# Tracing a nanobody's interface with a bacterial response regulator

The target was a bacterial response regulator transcription factor.

Target sequence: MTRLLLLDDERVNGELLKLSLEMDGYTVTLCPGLSHARAAITADVSAFIIDHYLGQGETGLELLQEIRQGQTAAAPDSFVIVTSGDDRREEEALASGANMFLLKPFSPLKLSESIHQHLASSS

Starting nanobody, numbered sequentially along the chain: QVQLQESGGGLVQAGGSLRLSCAASGTLSGLLAMGWYRQAPGKEREFVATIFINGGILYADSVKGRFTISRDNAKNTVYLQMNSLKPEDTAVYYCAVILLPREPYGGPEYYWGQGTQVTVSS

Modelled complex:
């Protein structure tokens, strides 16, 4: 069973994405903020989908940096997709170590396909 | 292709109740959720309540405990029971139907009703 962690503070959007990914057979842990995400990370999370803007001055790049620095239970080279409604954030996300950037709005099909392609290539 | 017909708005005194209905018709392939949003004059549209196809329900904090969303699957109709209404609930209420995108490049597709006015007098 492929486990995903989804970090998105927009409750309706997060639930829609979770529902769509679960229809494709993933197990999804939806986290509305950094504290929830930090508590929910396990070593068996296969991919992370992290919203860049989380409100209150917090960004998803904080979690990405923690993962890359070995500060979580996740492998430092975990597959991380950063999402944003602002295309100006793409260079920053990739420079921070994201594997991929998706501009909102994006298709749940495109998201699922990207995850499948990564997982197929890493086996 | 999706048609939404809202009803049930009106004028009510504070503390009163209203029930909104929204009947959906047309092509509903890929339905993810049905819900309600509202927009007060001079404000942005805000989330009120959503019922997801898997049965999950989400409410805005400002309406929890006072509003109840429900769905009649046979009629493709969503309801919003609004109790203990406050003047702050005054707004145009919009039904929303949310579908999976048919195009691989877009996000979830929102379809909106025409809106129904709810006015809560003090």
């Amino acid at each position: 069973m492929t486990r995903l962690l989804l970090l998105d503070d927009e409750r309706v959007n997060g639930e829609l994405l979770k529902l769509s990914l679960e229809m494709d057979g993933y197990t999804v842990t939806l986290c509305p903020g950094l504290s929830h995400a930090r508590a929910a990370i396990t070593a068996d999370v296969s991919a992370f989908i992290i919203d860049h803007y989380l409100g209150q001055g917090e960004t998803g790049l904080e979690l990405l940096q923690e993962i890359r620095q070995g500060q979580t239970a996740a492998a430092p080279d975990s597959f991380v997709i950063v999402t944003s409604g602002d295309d100006r954030r793409e260079e920053e996300a990739l420079a921070s170590g994201a594997n991929m950037f998706l501009l909102k709005p994006f298709s749940p099909l495109k998201l699922s396909e990207s995850i499948h392609q990564h997982l197929a290539s890493s086996s | 292709q999706v048609q939404l017909q809202e009803s049930g708005g009106g004028l009510v005194q504070a503390g009163g109740s209203l029930r909104l209905s929204c009947a959906a018709s047309g092509t509903l392939s890929g339905l993810l959720a049905m819900g309600w949003y509202r927009q007060a004059p001079g404000k942005e549209r805000e989330f009120v309540a959503t019922i997801f196809i898997n049965g999950g329900i989400l409410y805005a904090d400002s309406v929890k405990g006072r509003f109840t969303i429900s769905r009649d699957n046979a009629k493709n109709t969503v309801y919003l029971q609004m109790n203990s209404l406050k003047p702050e609930d005054t707004a145009v209420y919009y039904c929303a139907v949310i579908l999976l995108p048919r195009e691989p490049y877009g996000g979830p597709e929102y379809y909106w009703g025409q809106g129904t006015q709810v006015t809560v007098s003090s």

All structures and effects described here came from computational prediction, not from measurement.

## Round 1: Leu32Met

The mutation Leu32Met, in the binder's CDR1 loop, was predicted to strengthen binding greatly. Leucine had rested against target Leu16 and Leu19. Methionine kept those contacts and extended along the same helix to Ser20 and Met23, suggesting that a longer, flexible, nonpolar chain fitted this surface better. In CDR3, binder Leu100 replaced Pro101 against target Pro108, and binder Glu103 gained a backbone hydrogen bond to target Ser107. This design became the baseline.

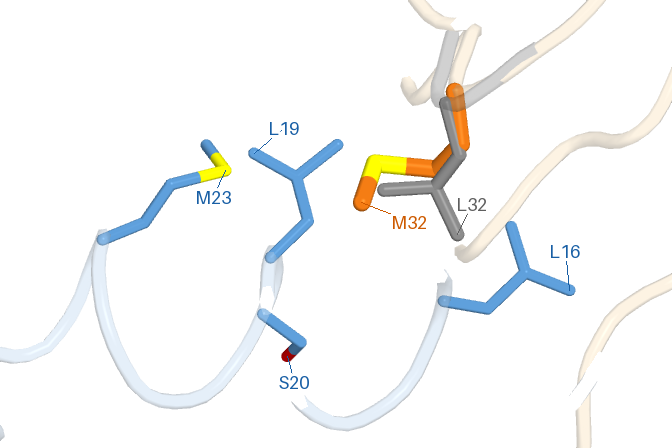
Leu32Met, with the old side chain in gray, the new one in orange, and target Leu16, Leu19, Ser20 and Met23 in blue. In every panel, a dashed line is a polar contact in that particular model; a bond that most other predictions lack is treated as absent in the text.

## Round 2: Met32Leu and Ile98Thr

Combining the reversal Met32Leu with Ile98Thr in CDR3 made the modelled interaction far weaker. The variant could not be placed reliably on the target. It gave up the methionine and put a smaller, polar residue where isoleucine had met target Leu16, so lost hydrophobic packing was a plausible cause. Neither mutation was kept.

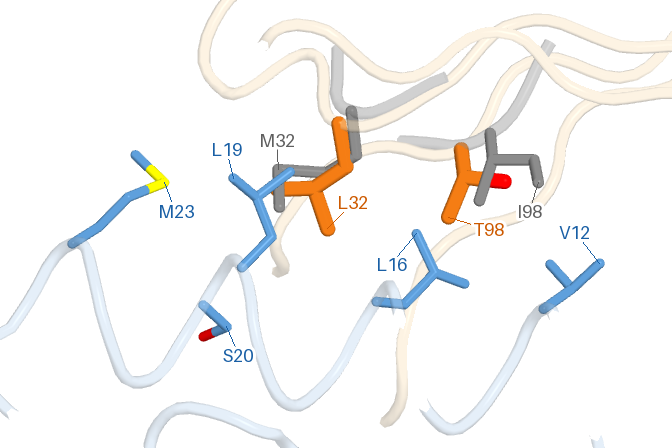
Met32Leu and Ile98Thr beside target Val12, Leu16, Leu19, Ser20 and Met23.

## Round 3: Ala33Phe and Tyr105Asp

Ala33Phe in CDR1 and Tyr105Asp in CDR3 were together strongly disfavored by the calculation. In the baseline, the alanine had only grazed target Leu16, and the tyrosine target Ser107. The variant had no dependable binding geometry. Crowding by the new ring or an ill-placed negative charge might have been responsible, and both mutations were dropped.

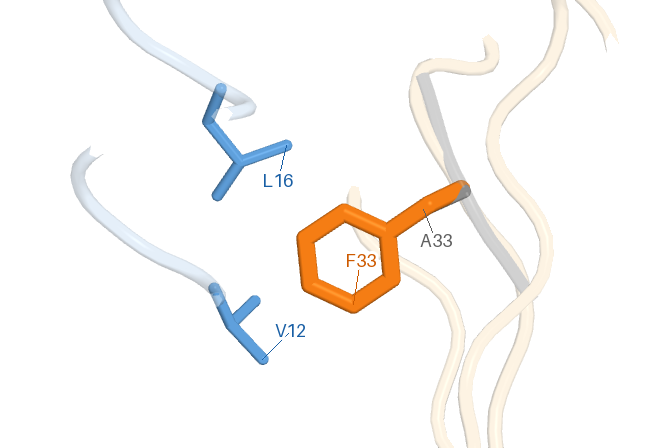
Ala33Phe near target Val12 and Leu16, with the variant superimposed on the earlier design's pose.

## Round 4: Leu100Thr

With Leu100Thr in CDR3, the nanobody was expected to be a weaker binder. Leucine had leaned on target Pro108, whereas threonine found no lasting partner, perhaps because it was too short. Binder Pro101 settled against target Ser107 and Pro108, but binder Glu103 lost its hydrogen bond to target Ser107. The baseline retained Leu100.

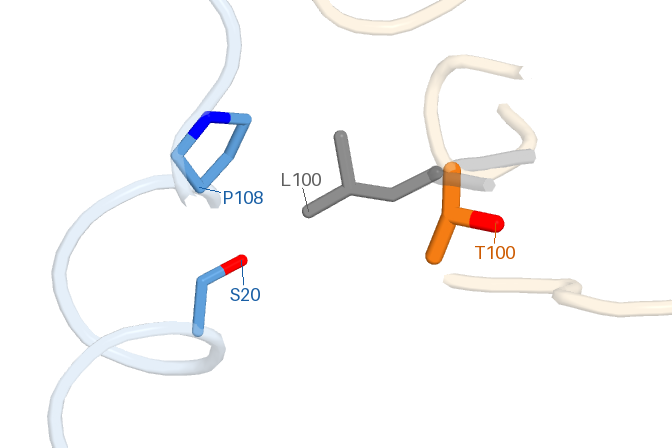
Leu100Thr with target Ser20 and Pro108.

## Round 5: Met32Tyr

Met32Tyr was predicted to weaken binding sharply. Methionine had lain across target Leu16, Leu19, Ser20 and Met23, but the tyrosine variant gave no trustworthy arrangement to compare. Size alone was apparently not what this site rewarded: a rigid ring may have been unable to follow the helix surface as a flexible chain could. Methionine stayed.

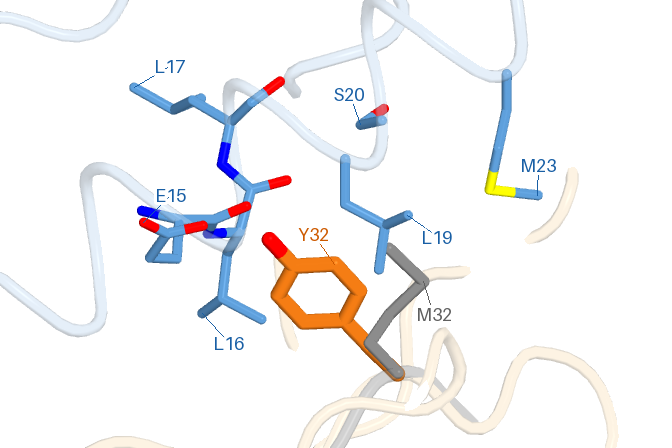
Met32Tyr overlaid on the earlier design's pose, among target residues including Leu16, Leu19, Ser20 and Met23.

## Round 6: Arg102His and Tyr110Val

The calculation heavily disfavored the CDR3 pair Arg102His and Tyr110Val. The arginine had brushed target Leu109, and the tyrosine had lightly touched target Val12 and Leu16. Such faint contacts did not explain so large an effect, and the variant's placement was too uncertain to interpret. The baseline was unchanged.

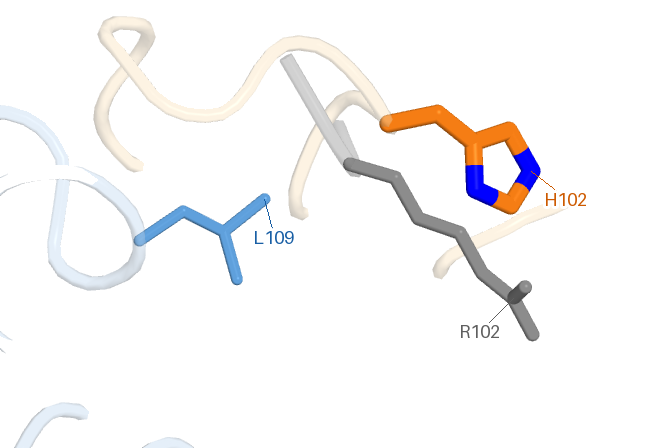
Arg102His near target Leu109, with the variant mapped onto the earlier design's pose.

## Round 7: Tyr105Pro and Pro108Phe

The modelled interaction grew stronger with Tyr105Pro and Pro108Phe in the binder's CDR3. Binder Pro108 had packed only against target Leu16, while phenylalanine also reached Leu17 and the target's own Pro108. The new binder Pro105 skimmed target Pro105 and Phe106 as well as Ser107, and binder Glu103 lost its hydrogen bond to target Ser107.

An aromatic ring bridging hydrophobic residues from separate helices was the likelier source of the gain, although neither mutation was tested alone. Both entered the baseline.

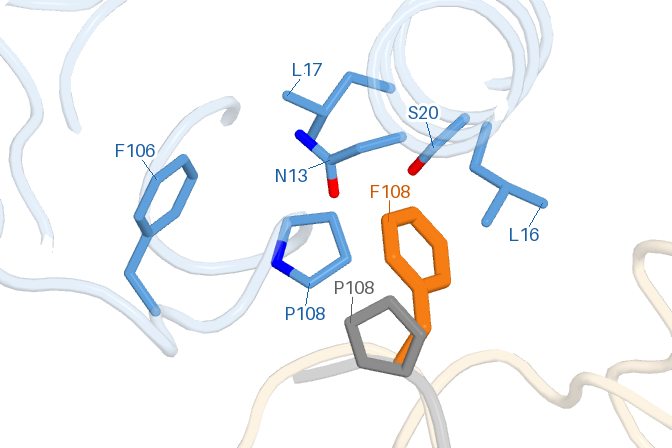
Binder Pro108Phe among target Asn13, Leu16, Leu17, Ser20, Phe106 and Pro108.

## Round 8: Pro101Gly

Pro101Gly in CDR3 left predicted binding about the same. In the current baseline this proline lay against target Pro108, and glycine made no consistent contact. The loss may have mattered little because binder Leu100 and Phe108 also covered that target residue. The mutation was not carried forward.

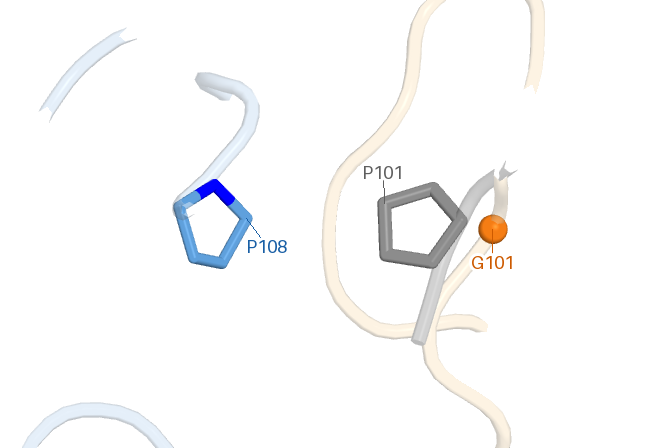
Pro101Gly next to target Pro108.

## Round 9: Tyr110Val

On its own, Tyr110Val was predicted to weaken binding. Valine lost tyrosine's light contacts with target Val12 and Leu16, and binder Phe108 no longer packed against target Leu17. Binder Leu100 gained contact with target Leu109, and binder Arg102 formed a salt bridge with target Asp24, but these did not compensate. The tyrosine, which was retained, may have helped hold CDR3 and its phenylalanine in position.

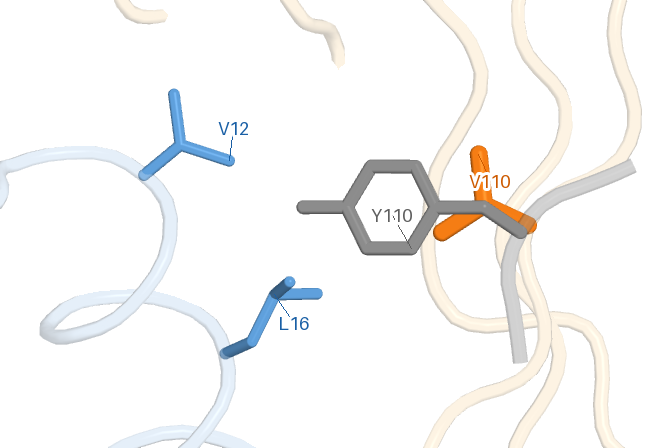
Tyr110Val alongside target Val12 and Leu16.

## Round 10: Met32Lys and Gly106Asp

A variant carrying Met32Lys and Gly106Asp was expected to be a weaker binder. Methionine's packing against target Leu19, Ser20 and Met23 gave way to glancing contacts, and binder Ile53 came off target Leu19. Lysine is long and flexible too, but its charge probably suited this nonpolar patch poorly. In CDR3, aspartate lacked the backbone-to-backbone hydrogen bond that glycine had made with target Ser107. Either mutation could have contributed, and neither was kept.

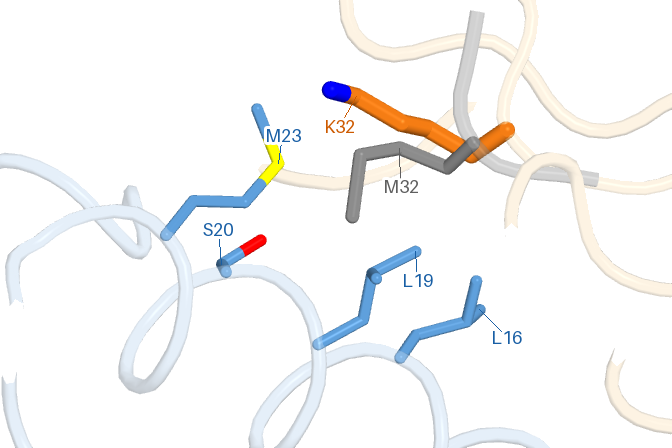
Met32Lys facing target Leu16, Leu19, Ser20 and Met23.

## Round 11: Tyr59Arg and Phe108Leu

Tyr59Arg in CDR2, together with Phe108Leu in CDR3, was disfavored by the calculation. The smaller leucine still met target Leu16 but no longer packed against target Leu17 or Pro108. Target Arg11 lost both its backbone hydrogen bond with binder residue 59 and its salt bridge with binder Asp61, possibly because another positive charge had arrived nearby. Gains elsewhere, including a salt bridge from binder Arg102 to target Asp24, did not offset these losses, so the baseline stood.

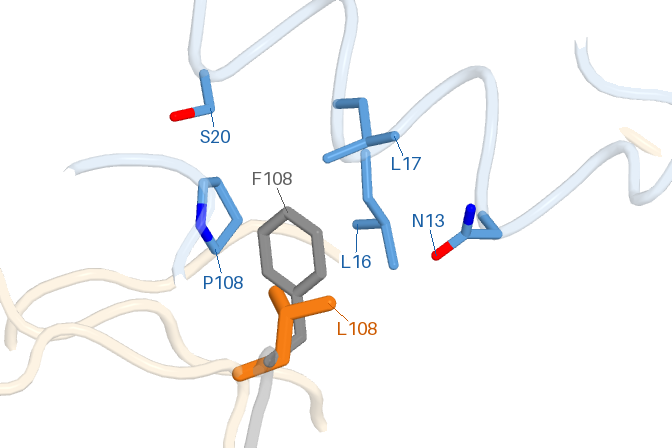
Binder Phe108Leu with target Asn13, Leu16, Leu17, Ser20 and Pro108.

## Round 12: Thr50Asn and Tyr110Gly

With Thr50Asn in CDR2 and Tyr110Gly in CDR3, the modelled interaction became much weaker. Asparagine grazed target Val12 just as threonine had, while glycine lost the tyrosine's marginal contacts with target Val12 and Leu16. These small changes did not account for the drop. A supporting role for binder Tyr110 would fit rounds 6 and 9 too, though Thr50Asn may have added to the cost. The pair was discarded.

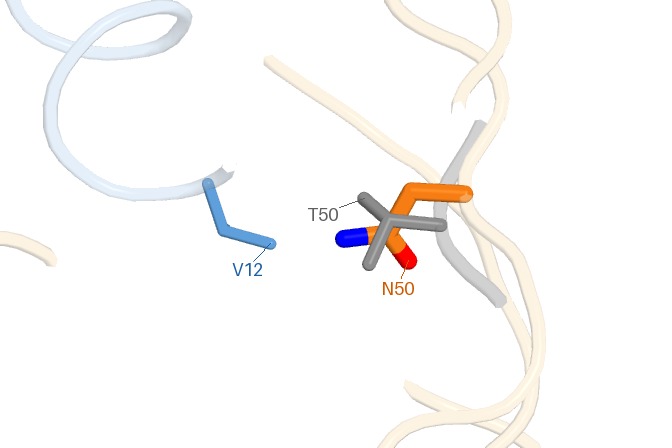
Thr50Asn beside target Val12.

## Round 13: Leu100Gln

The calculation neither favored nor disfavored Leu100Gln. Leucine's packing against target Pro108 was exchanged for a hydrogen bond from glutamine to target Ser20, apparently an even trade. Set beside threonine in round 4, this suggested that reaching the target mattered more here than being nonpolar. Leucine remained in the baseline.

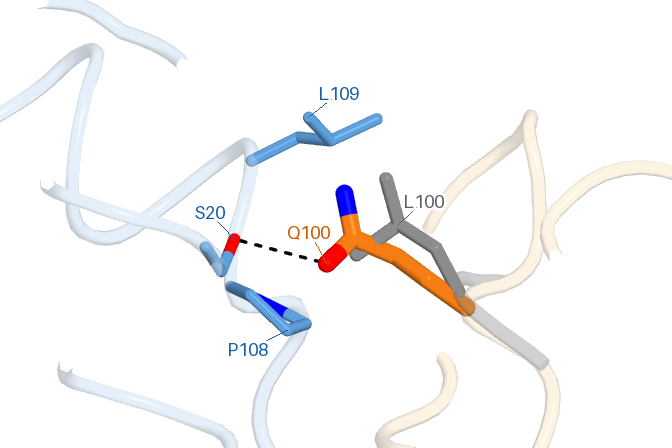
Leu100Gln near target Ser20, Pro108 and Leu109.

## Round 14: Gly106Leu

Gly106Leu made little difference to expected binding. Glycine's backbone hydrogen bond with target Ser107 disappeared, and leucine only brushed that residue. The bond therefore seemed dispensable, which hinted that the setback in round 10 owed more to one or both of the added charges. Glycine was kept.

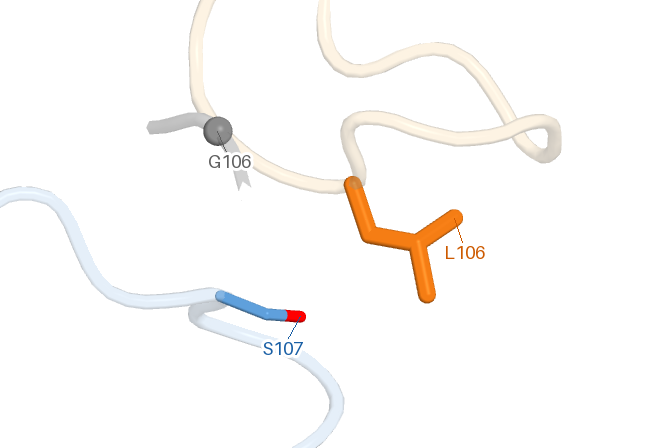
Gly106Leu at target Ser107, with the old binder superimposed on the new pose.

## Round 15: Met32Leu and Ile98Gly

Pairing Met32Leu with Ile98Gly was predicted to weaken binding substantially. Leucine packed only against target Leu16, where methionine had covered Leu19, Ser20 and Met23. Glycine lost isoleucine's contact with target Leu16, and binder Ile53 left target Leu19. Although binder Tyr110 now pressed against target Leu16, the hydrophobic center of the interface appeared less well filled. As in round 2, the cost could not be divided between the mutations, and both were rejected.

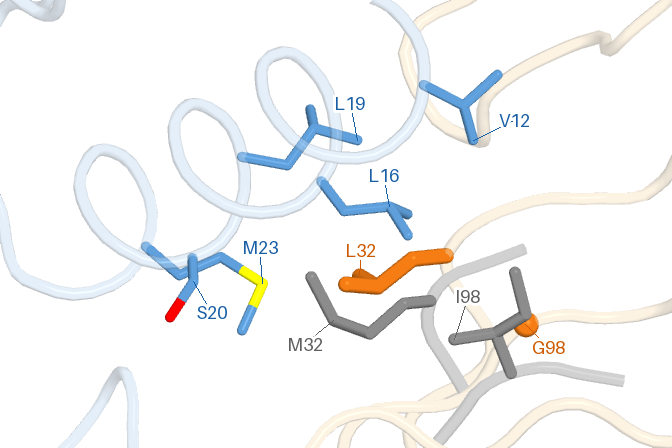
Met32Leu and Ile98Gly opposite target Val12, Leu16, Leu19, Ser20 and Met23.

## Round 16: Gly56Lys

Gly56Lys in CDR2 was expected to give a stronger binder. Glycine had made no sustained contact, whereas lysine lay against target Glu15 and formed a salt bridge with it. Lysine offers a hydrocarbon stem for packing and a positive tip for charge pairing, and both probably suited this acidic part of the helix. The mutation joined the baseline.

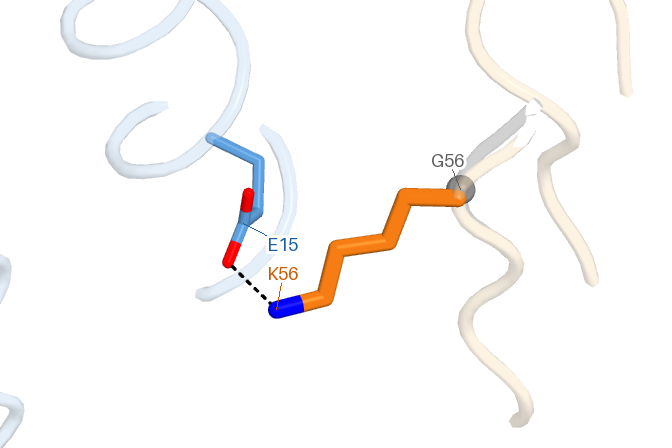
Gly56Lys with target Glu15.

## Round 17: Asn54Thr and Leu58Glu

The CDR2 mutations Asn54Thr and Leu58Glu weakened the modelled interaction. Threonine preserved asparagine's contact with target Leu19. Leucine had spanned target Arg11, Val12 and Glu15, but glutamate packed only against Arg11 and brought its negative charge close to Glu15. Repulsion and lost packing made Leu58Glu the more plausible cause, though it was not tested separately. Neither mutation was adopted.

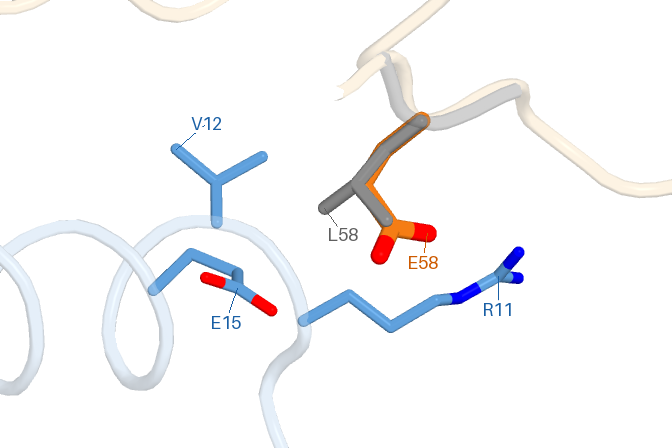
Leu58Glu beside target Arg11, Val12 and Glu15.

## The best design

The design from round 16 was the best overall and was predicted to bind far more strongly than the starting nanobody. It carried Leu32Met, Gly56Lys, Tyr105Pro and Pro108Phe, and its interface was modelled with confidence.

Final sequence: QVQLQESGGGLVQAGGSLRLSCAASGTLSGLMAMGWYRQAPGKEREFVATIFINGKILYADSVKGRFTISRDNAKNTVYLQMNSLKPEDTAVYYCAVILLPREPPGGFEYYWGQGTQVTVSS

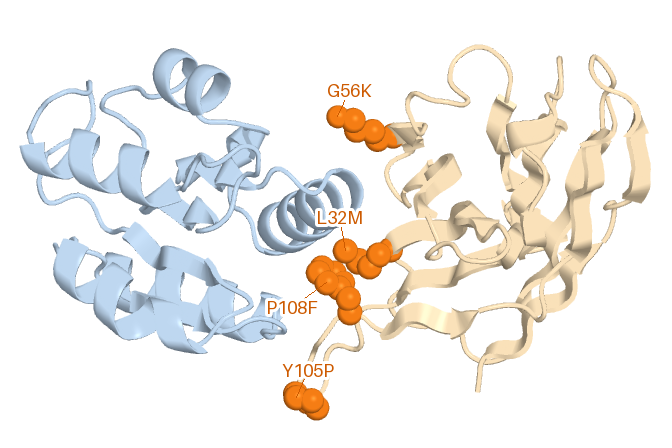
The whole final complex, with the target in pale blue, the binder in pale orange and the side chains that differ from the start as orange spheres.

## What this target wants from a binder

The predictions favored nonpolar coverage of target Val12, Leu16, Leu17, Leu19 and Met23, extending to target Pro108. On the binder, this meant flexible methionine at position 32 and aromatic Phe108, which arrived together with Pro105. Binder Phe47, Phe52, Ile53, Asn54, Leu58 and Ile98 completed the packing, while position 100 accepted either leucine or glutamine, both long enough to reach the target.

At the charged end of the site, the predictions favored complementary partners: binder Lys56 for target Glu15, and binder Asp61, alongside the backbone bond from Tyr59, for target Arg11. They also favored keeping binder Tyr110 despite its slight contact, whereas positions 101 and 106 each tolerated a substitution.

The clearest things to avoid in the binder were leucine or tyrosine at 32, threonine at 100 and valine at 110. Paired mutations also argued, less directly, against charge at 32, bulk at 33, smaller residues at 98 or 108, and an acidic side chain at 58 next to target Glu15.